# Substitutions in a minibinder against a bacterial N-acetyltransferase domain

Target, a bacterial N-acetyltransferase domain-containing protein: MQVITLKEHPDYLAEAIRYFQKQWAGPDSLMVYEDSLTHSFSANPLPQWLLLVNEEIAADGRYQIIGCGGLIPNDFISRMDLTPWLCALYVDPLWRGQGGARLLIETAKQRAAGAGFDSLYLCTDLSTFYEKFAFEPIGTGYHPWGESSIIYRCSLT

Starting binder, 66 residues: DEEDERLVREAIARVKELLEELGDPDGDRFVRQVREKVRHLLREGASREEVEEFVDKAMRVFREAN

Structure prediction before any mutation:
């Protein structure tokens, strides 16, 4: 398995939209993913959309998408001074336990560092999963829908 | 509106309790999906009971898959 970016592999756009929608969209957010992925090919260093693919399975000349992640300016959270953010991390259940999440996270770090950022952030409602990937909690952030999350930071320097 | 947001927060609190119990890294996706579906149901006029039934079913399905 490997990680590719949508920006470097634009022929994956339609499949990537379907994949992100399947894993992350609800009834009211389908266009959020379609629009966000469609408009990710500018010269701006963000967003970057990451696709975990399985090279052993191919259809229509492309590898099967088995996981995803995103590198974005802000993950809908009050700390607008912090950027960039890792979001939308997911690996298909059948492919878990084979290092896919680590590969996505490490690729996100490499892409953020390559774009000149000194830190990578994420927010989560859950346990300390990301601490094993060198993320440390730095405080609480607040979402526009009235909930809070713990913000984690990883140094890229 | 305020009542709807309270029902959403209650639903999410239940989901977060389950996820702490299971320790599953897939939990952020599940929380997002439940929040969006509950908001959608409430916009379409779903009752408190219908929202609770949806949350109950979603949590059972998630527990069985993980």
């Amino acid at each position: 398995m490997q990680v590719i970016t949508l920006k470097e592999h634009p022929d994956y756009l339609a499949e990537a939209i379907r994949y992100f929608q399947k894993q992350w969209a609800g009834p009211d957010s389908l266009m959020v993913y379609e629009d966000s992925l469609t408009h990710s090919f500018s010269a701006n260093p963000l967003p970057q959309w990451l696709l975990l693919v399985n090279e052993e399975i191919a259809a229509d000349g492309r590898y099967q998408i088995i996981g995803c992640g995103g590198l974005i300016p802000n993950d809908f959270i009050s700390r607008m001074d912090l950027t960039p953010w890792l979001c939308a991390l997911y690996v298909d259940p059948l492919w878990r336990g084979q290092g896919g999440a680590r590969l996505l996270i490490e690729t996100a770090k490499q892409r953020a560092a390559g774009a000149g950022f000194d830190s990578l952030y994420l927010c989560t409602d859950l346990s300390t999963f990301y601490e094993k990937f060198a993320f440390e909690p730095i405080g609480t952030g607040y979402h526009p829908w009235g909930e809070s999350s713990i913000i984690y930071r990883c140094s890229l320097t | 509106d305020e009542e709807d947001e309270r029902l959403v927060r209650e639903a999410i609190a239940r989901v977060k309790e389950l996820l702490e119990e299971l320790g599953d890294p897939d939990g952020d996706r599940f929380v997002r999906q439940v929040r969006e579906k509950v908001r959608h149901l409430l916009r379409e006029g779903a009752s408190r009971e219908e929202v609770e039934e949806f949350v109950d079913k979603a949590m059972r399905v998630f527990r069985e898959a993980n």

The site on the target comprises K22 to S29, running from a helix into a loop, together with L89 to V91, P93, R96, A101, T124 to L126, F129, W145 and E147. All structures and outcomes described here are model predictions, untested by experiment.

Each design is compared with the parent, the best binder up to that point. The first parent is the starting binder, which cannot be placed reliably on the target and so has no assigned contacts.

## 1. I12K and R35H

I12K puts a charge in binder helix 1, and R35H shortens a basic side chain in helix 2. We read the pair as a predicted loss for binding. The variant has no reliable placement either, so contacts cannot explain the result.

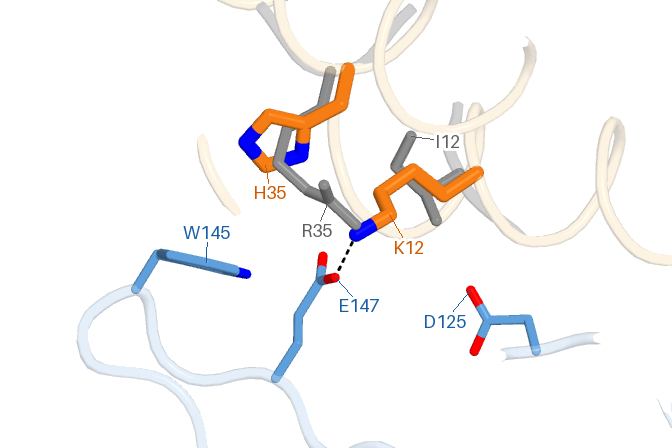
I12K and R35H near target D125, W145 and E147, with old side chains in gray, new ones in orange and target residues in blue. Throughout, dashed lines are the polar contacts of just the one model drawn; a bond that most other predictions lack is treated as absent in the text.

## 2. R29F and E36Y

Two charged residues of binder helix 2 become aromatic. The variant is one to drop, as it is predicted to bind worse. The added rings bring no defined interface.

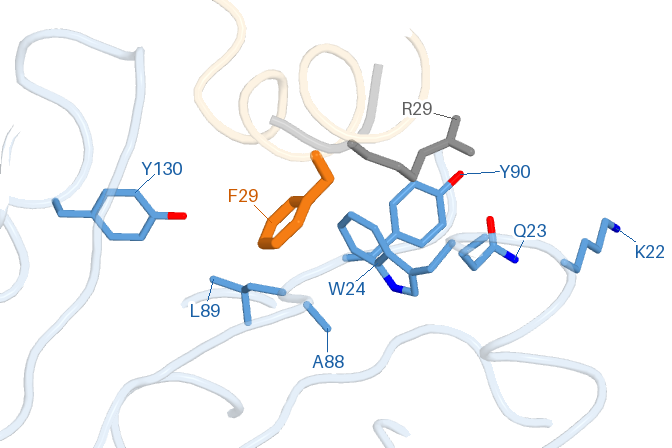
R29F with target Q23, W24 and Y90.

## 3. E36W and R43K

In helix 2, an acid becomes tryptophan and an arginine becomes lysine. Introducing these into the binder leaves its predicted affinity about the same. Its position on the target stays uncertain, and the parent is retained.

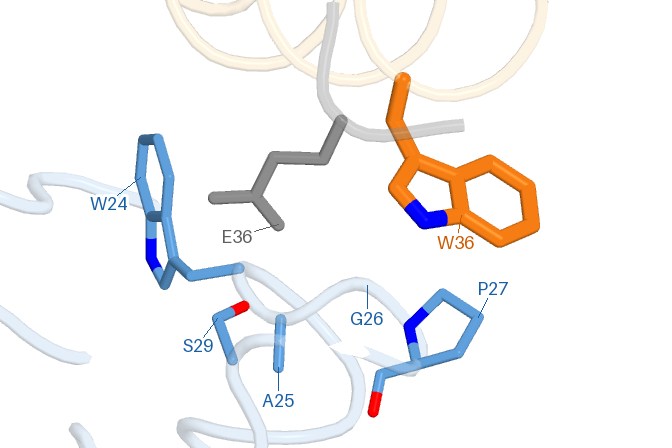
E36W with target W24 to P27 and S29.

## 4. R29K and R43Q

Two arginines of helix 2 are replaced, with the charge kept only at position 29. On our reading, this is a loss for predicted binding. No dependable contacts exist to suggest why.

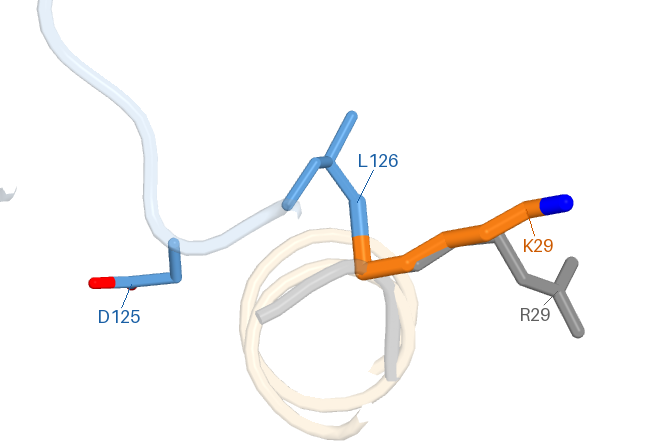
R29K with target D125 and L126, the old binder overlaid on the new pose.

## 5. L19F and D28E

L19F enlarges a hydrophobic residue in helix 1, while D28E lengthens an acid in helix 2. The variant is expected to bind worse and is set aside. Its binding mode is unresolved, leaving the cause unknown.

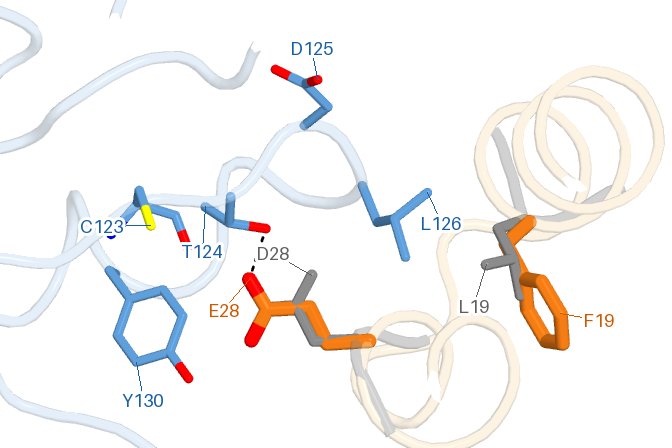
D28E and L19F with target C123 to L126 and Y130.

## 6. K16E and D26P

K16E reverses a charge in helix 1, and D26P stiffens the loop between helices 1 and 2. Introducing them decreases predicted affinity. Again no trustworthy interface emerges, and the starting binder remains the parent.

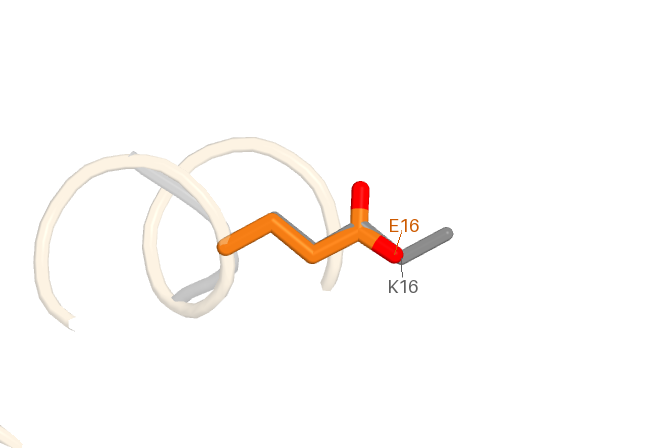
K16E, with the old binder overlaid on the new pose and no target residue near enough to draw.

## 7. D26F and Q33R

The loop aspartate becomes aromatic, and a glutamine in helix 2 becomes basic. We read this as a predicted gain for binding, and the design becomes the parent.

The binder now adopts a defined position. Its F26 rests against target L89, Y90, V91, R96 and A101, and its R33 hydrogen-bonds to the backbone of target K22. A phenyl ring plausibly suits this largely nonpolar patch better than a carboxylate, which is costly to bury, although either substitution may contribute.

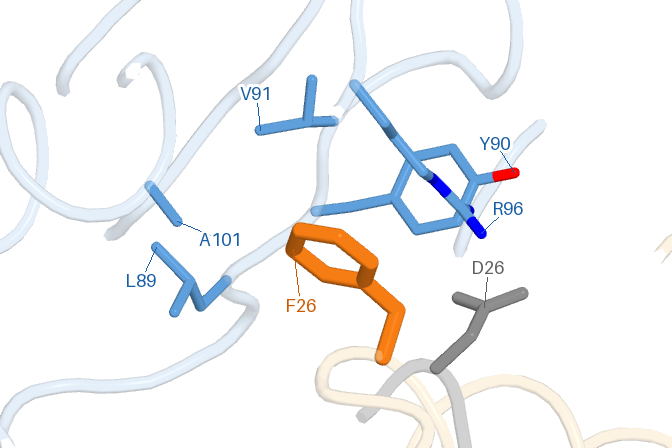
D26F with target L89, Y90, V91, R96 and A101.

## 8. R29K and R32A

Binder R29 hydrogen-bonds to target Q23, including its backbone, and lies against Q23, W24 and Y90. Binder R32 contacts target W24 and hydrogen-bonds to target Y33. The variant with lysine and alanine here is predicted to bind far worse and is dropped.

The defined interface disappears. Both substitutions alter contacts around target W24, which may be the cause, but their effects cannot be separated.

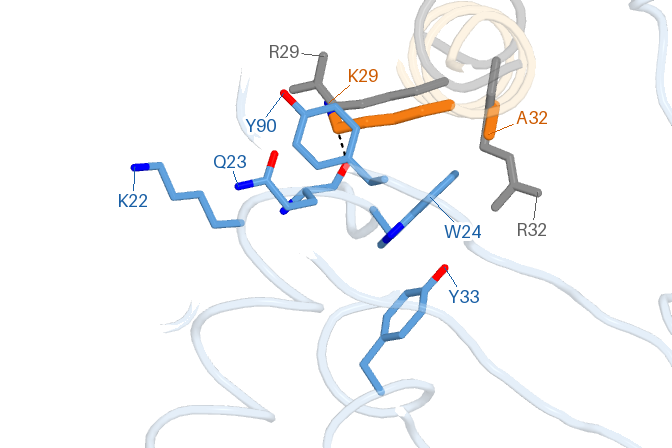
R29K and R32A with target Q23, W24, Y33 and Y90.

## 9. E20M and F26V

Binder E20, in helix 1, hydrogen-bonds to target S127, while binder F26 covers the patch around target Y90 and V91. Introducing methionine and valine decreases predicted affinity, and the parent stands.

The binder can no longer be placed with confidence. Valine is probably too small to span the patch, though losing the glutamate's hydrogen bond could also matter.

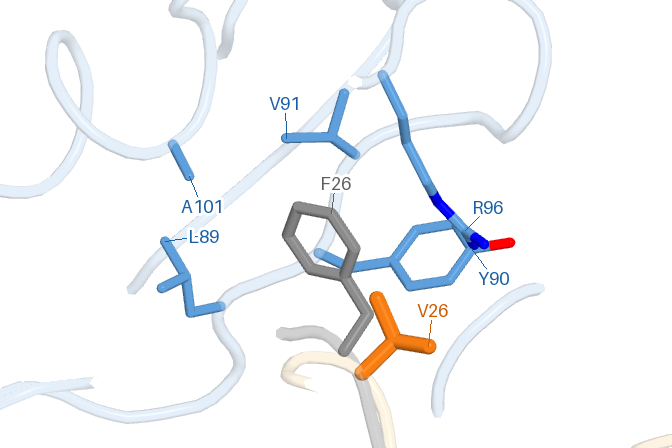
F26V with target L89, Y90, V91, R96 and A101.

## 10. K16E and R43M

Binder K16 lies against target D125 and forms a salt bridge with it, and binder R43 forms another with target D28. By our reading, replacing both is a predicted loss for binding, so neither change is kept.

No reliable complex remains. The likely reason is electrostatic: two ion pairs are removed, and the new glutamate would face an acid.

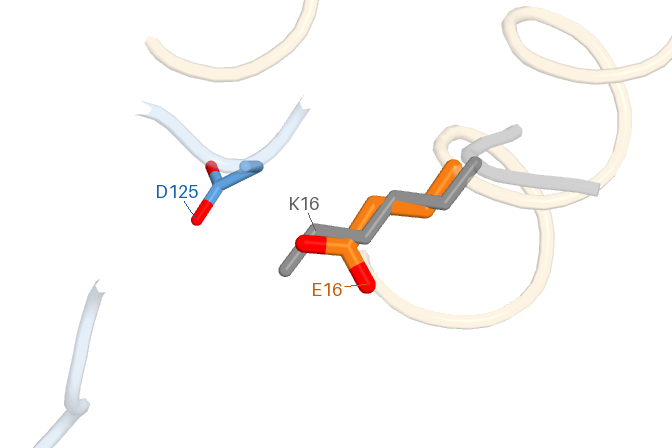
K16E with target D125.

## 11. R29A and E36D

Both substitutions shorten side chains in helix 2. Binder R29 engages target Q23, W24 and Y90, whereas binder E36 only grazes target W24, A25, G26 and S29. The variant is one to keep: it is predicted to bind far better and becomes the parent.

Binder A29 sits against target W24 and Y90. Binder D36 hydrogen-bonds to target S29 and the backbone of target G26 and D28, despite the nearby negative charge of the latter. Elsewhere, binder D24 gains a salt bridge with target R96, binder K16 shifts its packing from target D125 to L126, and binder D28 shifts from target T124 to W24.

Shorter side chains may let the helix seat more snugly. That would fit the earlier lack of gain with larger residues at both positions, but neither substitution is tested alone.

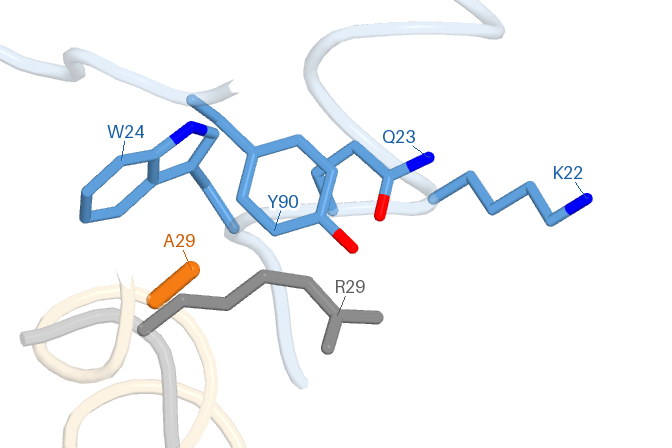
R29A with target K22, Q23, W24 and Y90.

## 12. F26P and R33Y

Binder F26 occupies the nonpolar patch, and binder R33 now lies along target Q23 and W24, hydrogen-bonding to the Q23 backbone. Introducing proline and tyrosine sharply decreases predicted affinity, and both are discarded.

The placement becomes uncertain. Proline presumably cannot fill the ring's space and may distort the loop, while tyrosine may be unable to reproduce the arginine's hydrogen bond.

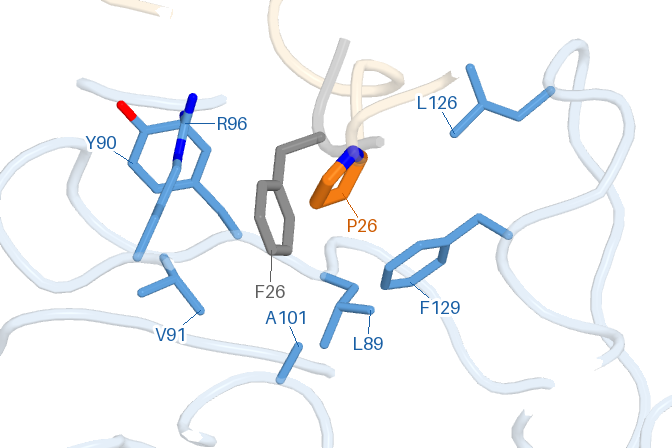
F26P with target L89 to V91, R96, A101, L126 and F129.

## 13. P25N and R32E

Binder P25, in the loop, touches target F129, and binder R32 touches target W24. We read their replacement by asparagine and glutamate as a gain in predicted binding, making this design the parent.

Each new residue keeps the same partner. Binder F26 loses contact with target L89, and hydrogen bonds are lost from binder D36 to target S29 and from binder R39 to the backbone of target W145. The contacts therefore do not explain the gain. Glutamate, unlike the alanine in design 8, does preserve a long side chain beside target W24.

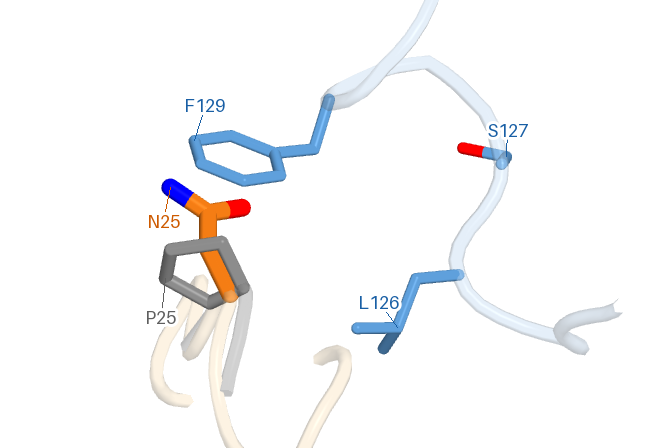
P25N with target L126, S127 and F129.

## 14. E20R and K37R

Binder E20 has no persistent partner in this parent, and binder K37, in helix 2, rests on target P27. The double arginine variant shows neither gain nor loss in predicted binding and is not adopted.

Binder R20 forms a salt bridge with target D125 and hydrogen-bonds to its backbone, while R37 stays on target P27. Binder K16 gains a salt bridge with target E147. These ion pairs may simply repay the cost of displacing water.

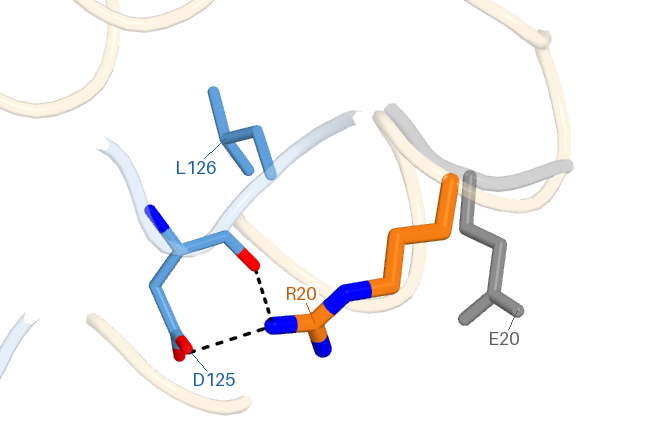
E20R with target D125 and L126.

## 15. I12V and E20R

Binder I12 only brushes target E147, and binder E20 lacks a steady contact. Introducing valine and arginine leaves predicted affinity essentially unchanged, so the parent is kept.

Binder V12 remains marginal, and R20 and K16 make the same new interactions as in design 14. In both designs, additional contacts bring no net benefit.

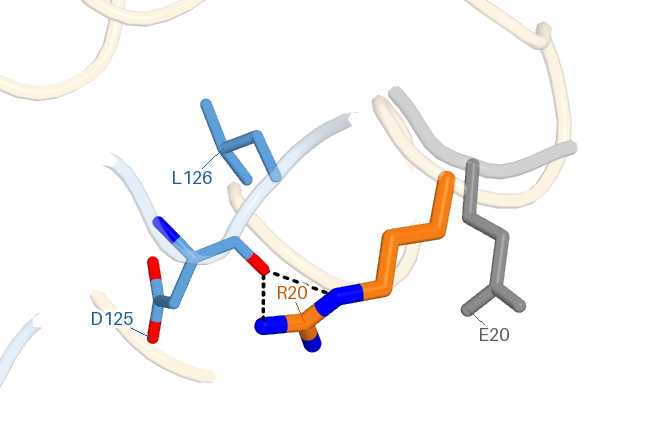
E20R beside target D125 and L126.

## 16. I12E and R35V

Binder I12 sits at the edge of target E147. Binder R35 lies against target W145 and forms a salt bridge with E147. On our reading, substituting glutamate and valine is a large predicted loss for binding, and the design is rejected.

The complex is no longer well defined. Valine lacks the reach and charge of arginine, and glutamate would bring a like charge near target E147. Either could be responsible, as could destabilization of the binder's helices.

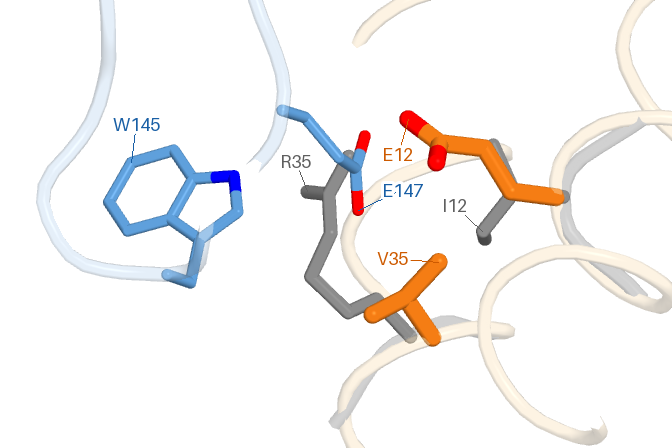
R35V and I12E with target W145 and E147, the variant overlaid on the earlier design's pose.

## Final design and site preferences

Design 13 is the best overall, carrying P25N, D26F, R29A, R32E, Q33R and E36D. It has a confidently modelled interface and is predicted to bind far better than the starting binder.

Final binder: DEEDERLVREAIARVKELLEELGDNFGDAFVERVRDKVRHLLREGASREEVEEFVDKAMRVFREAN

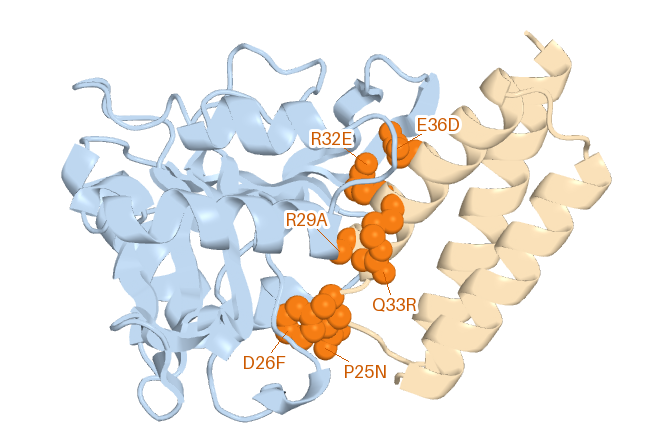
The final complex, with the target in pale blue, the binder in pale orange and side chains that differ from the start as orange spheres.

Because substitutions come in pairs, individual preferences are inferences. The predictions favor an aromatic ring at binder position 26, against target Y90, V91, R96 and A101, flanked by binder N25 on target F129 and binder D24 paired with target R96. Around target W24, they favor a small residue at binder position 29, a long one at 32 that need not be basic, and arginine at 33 reaching the target Q23 backbone. Binder D28 also contacts target W24 and hydrogen-bonds to target T124.

At the target loop from G26 to D28, the favored arrangement is a short hydrogen-bond acceptor at binder position 36, supported by binder K37 and H40. Basic residues at binder positions 16, 35 and 43 complement target D125, E147 and D28, respectively.

The predictions argue against valine or proline at binder position 26, bulk at 29, alanine at 32, tyrosine at 33, charge at 12, and removing the basic residues that pair with the target's acids. An extra salt bridge from binder position 20 offers no predicted advantage.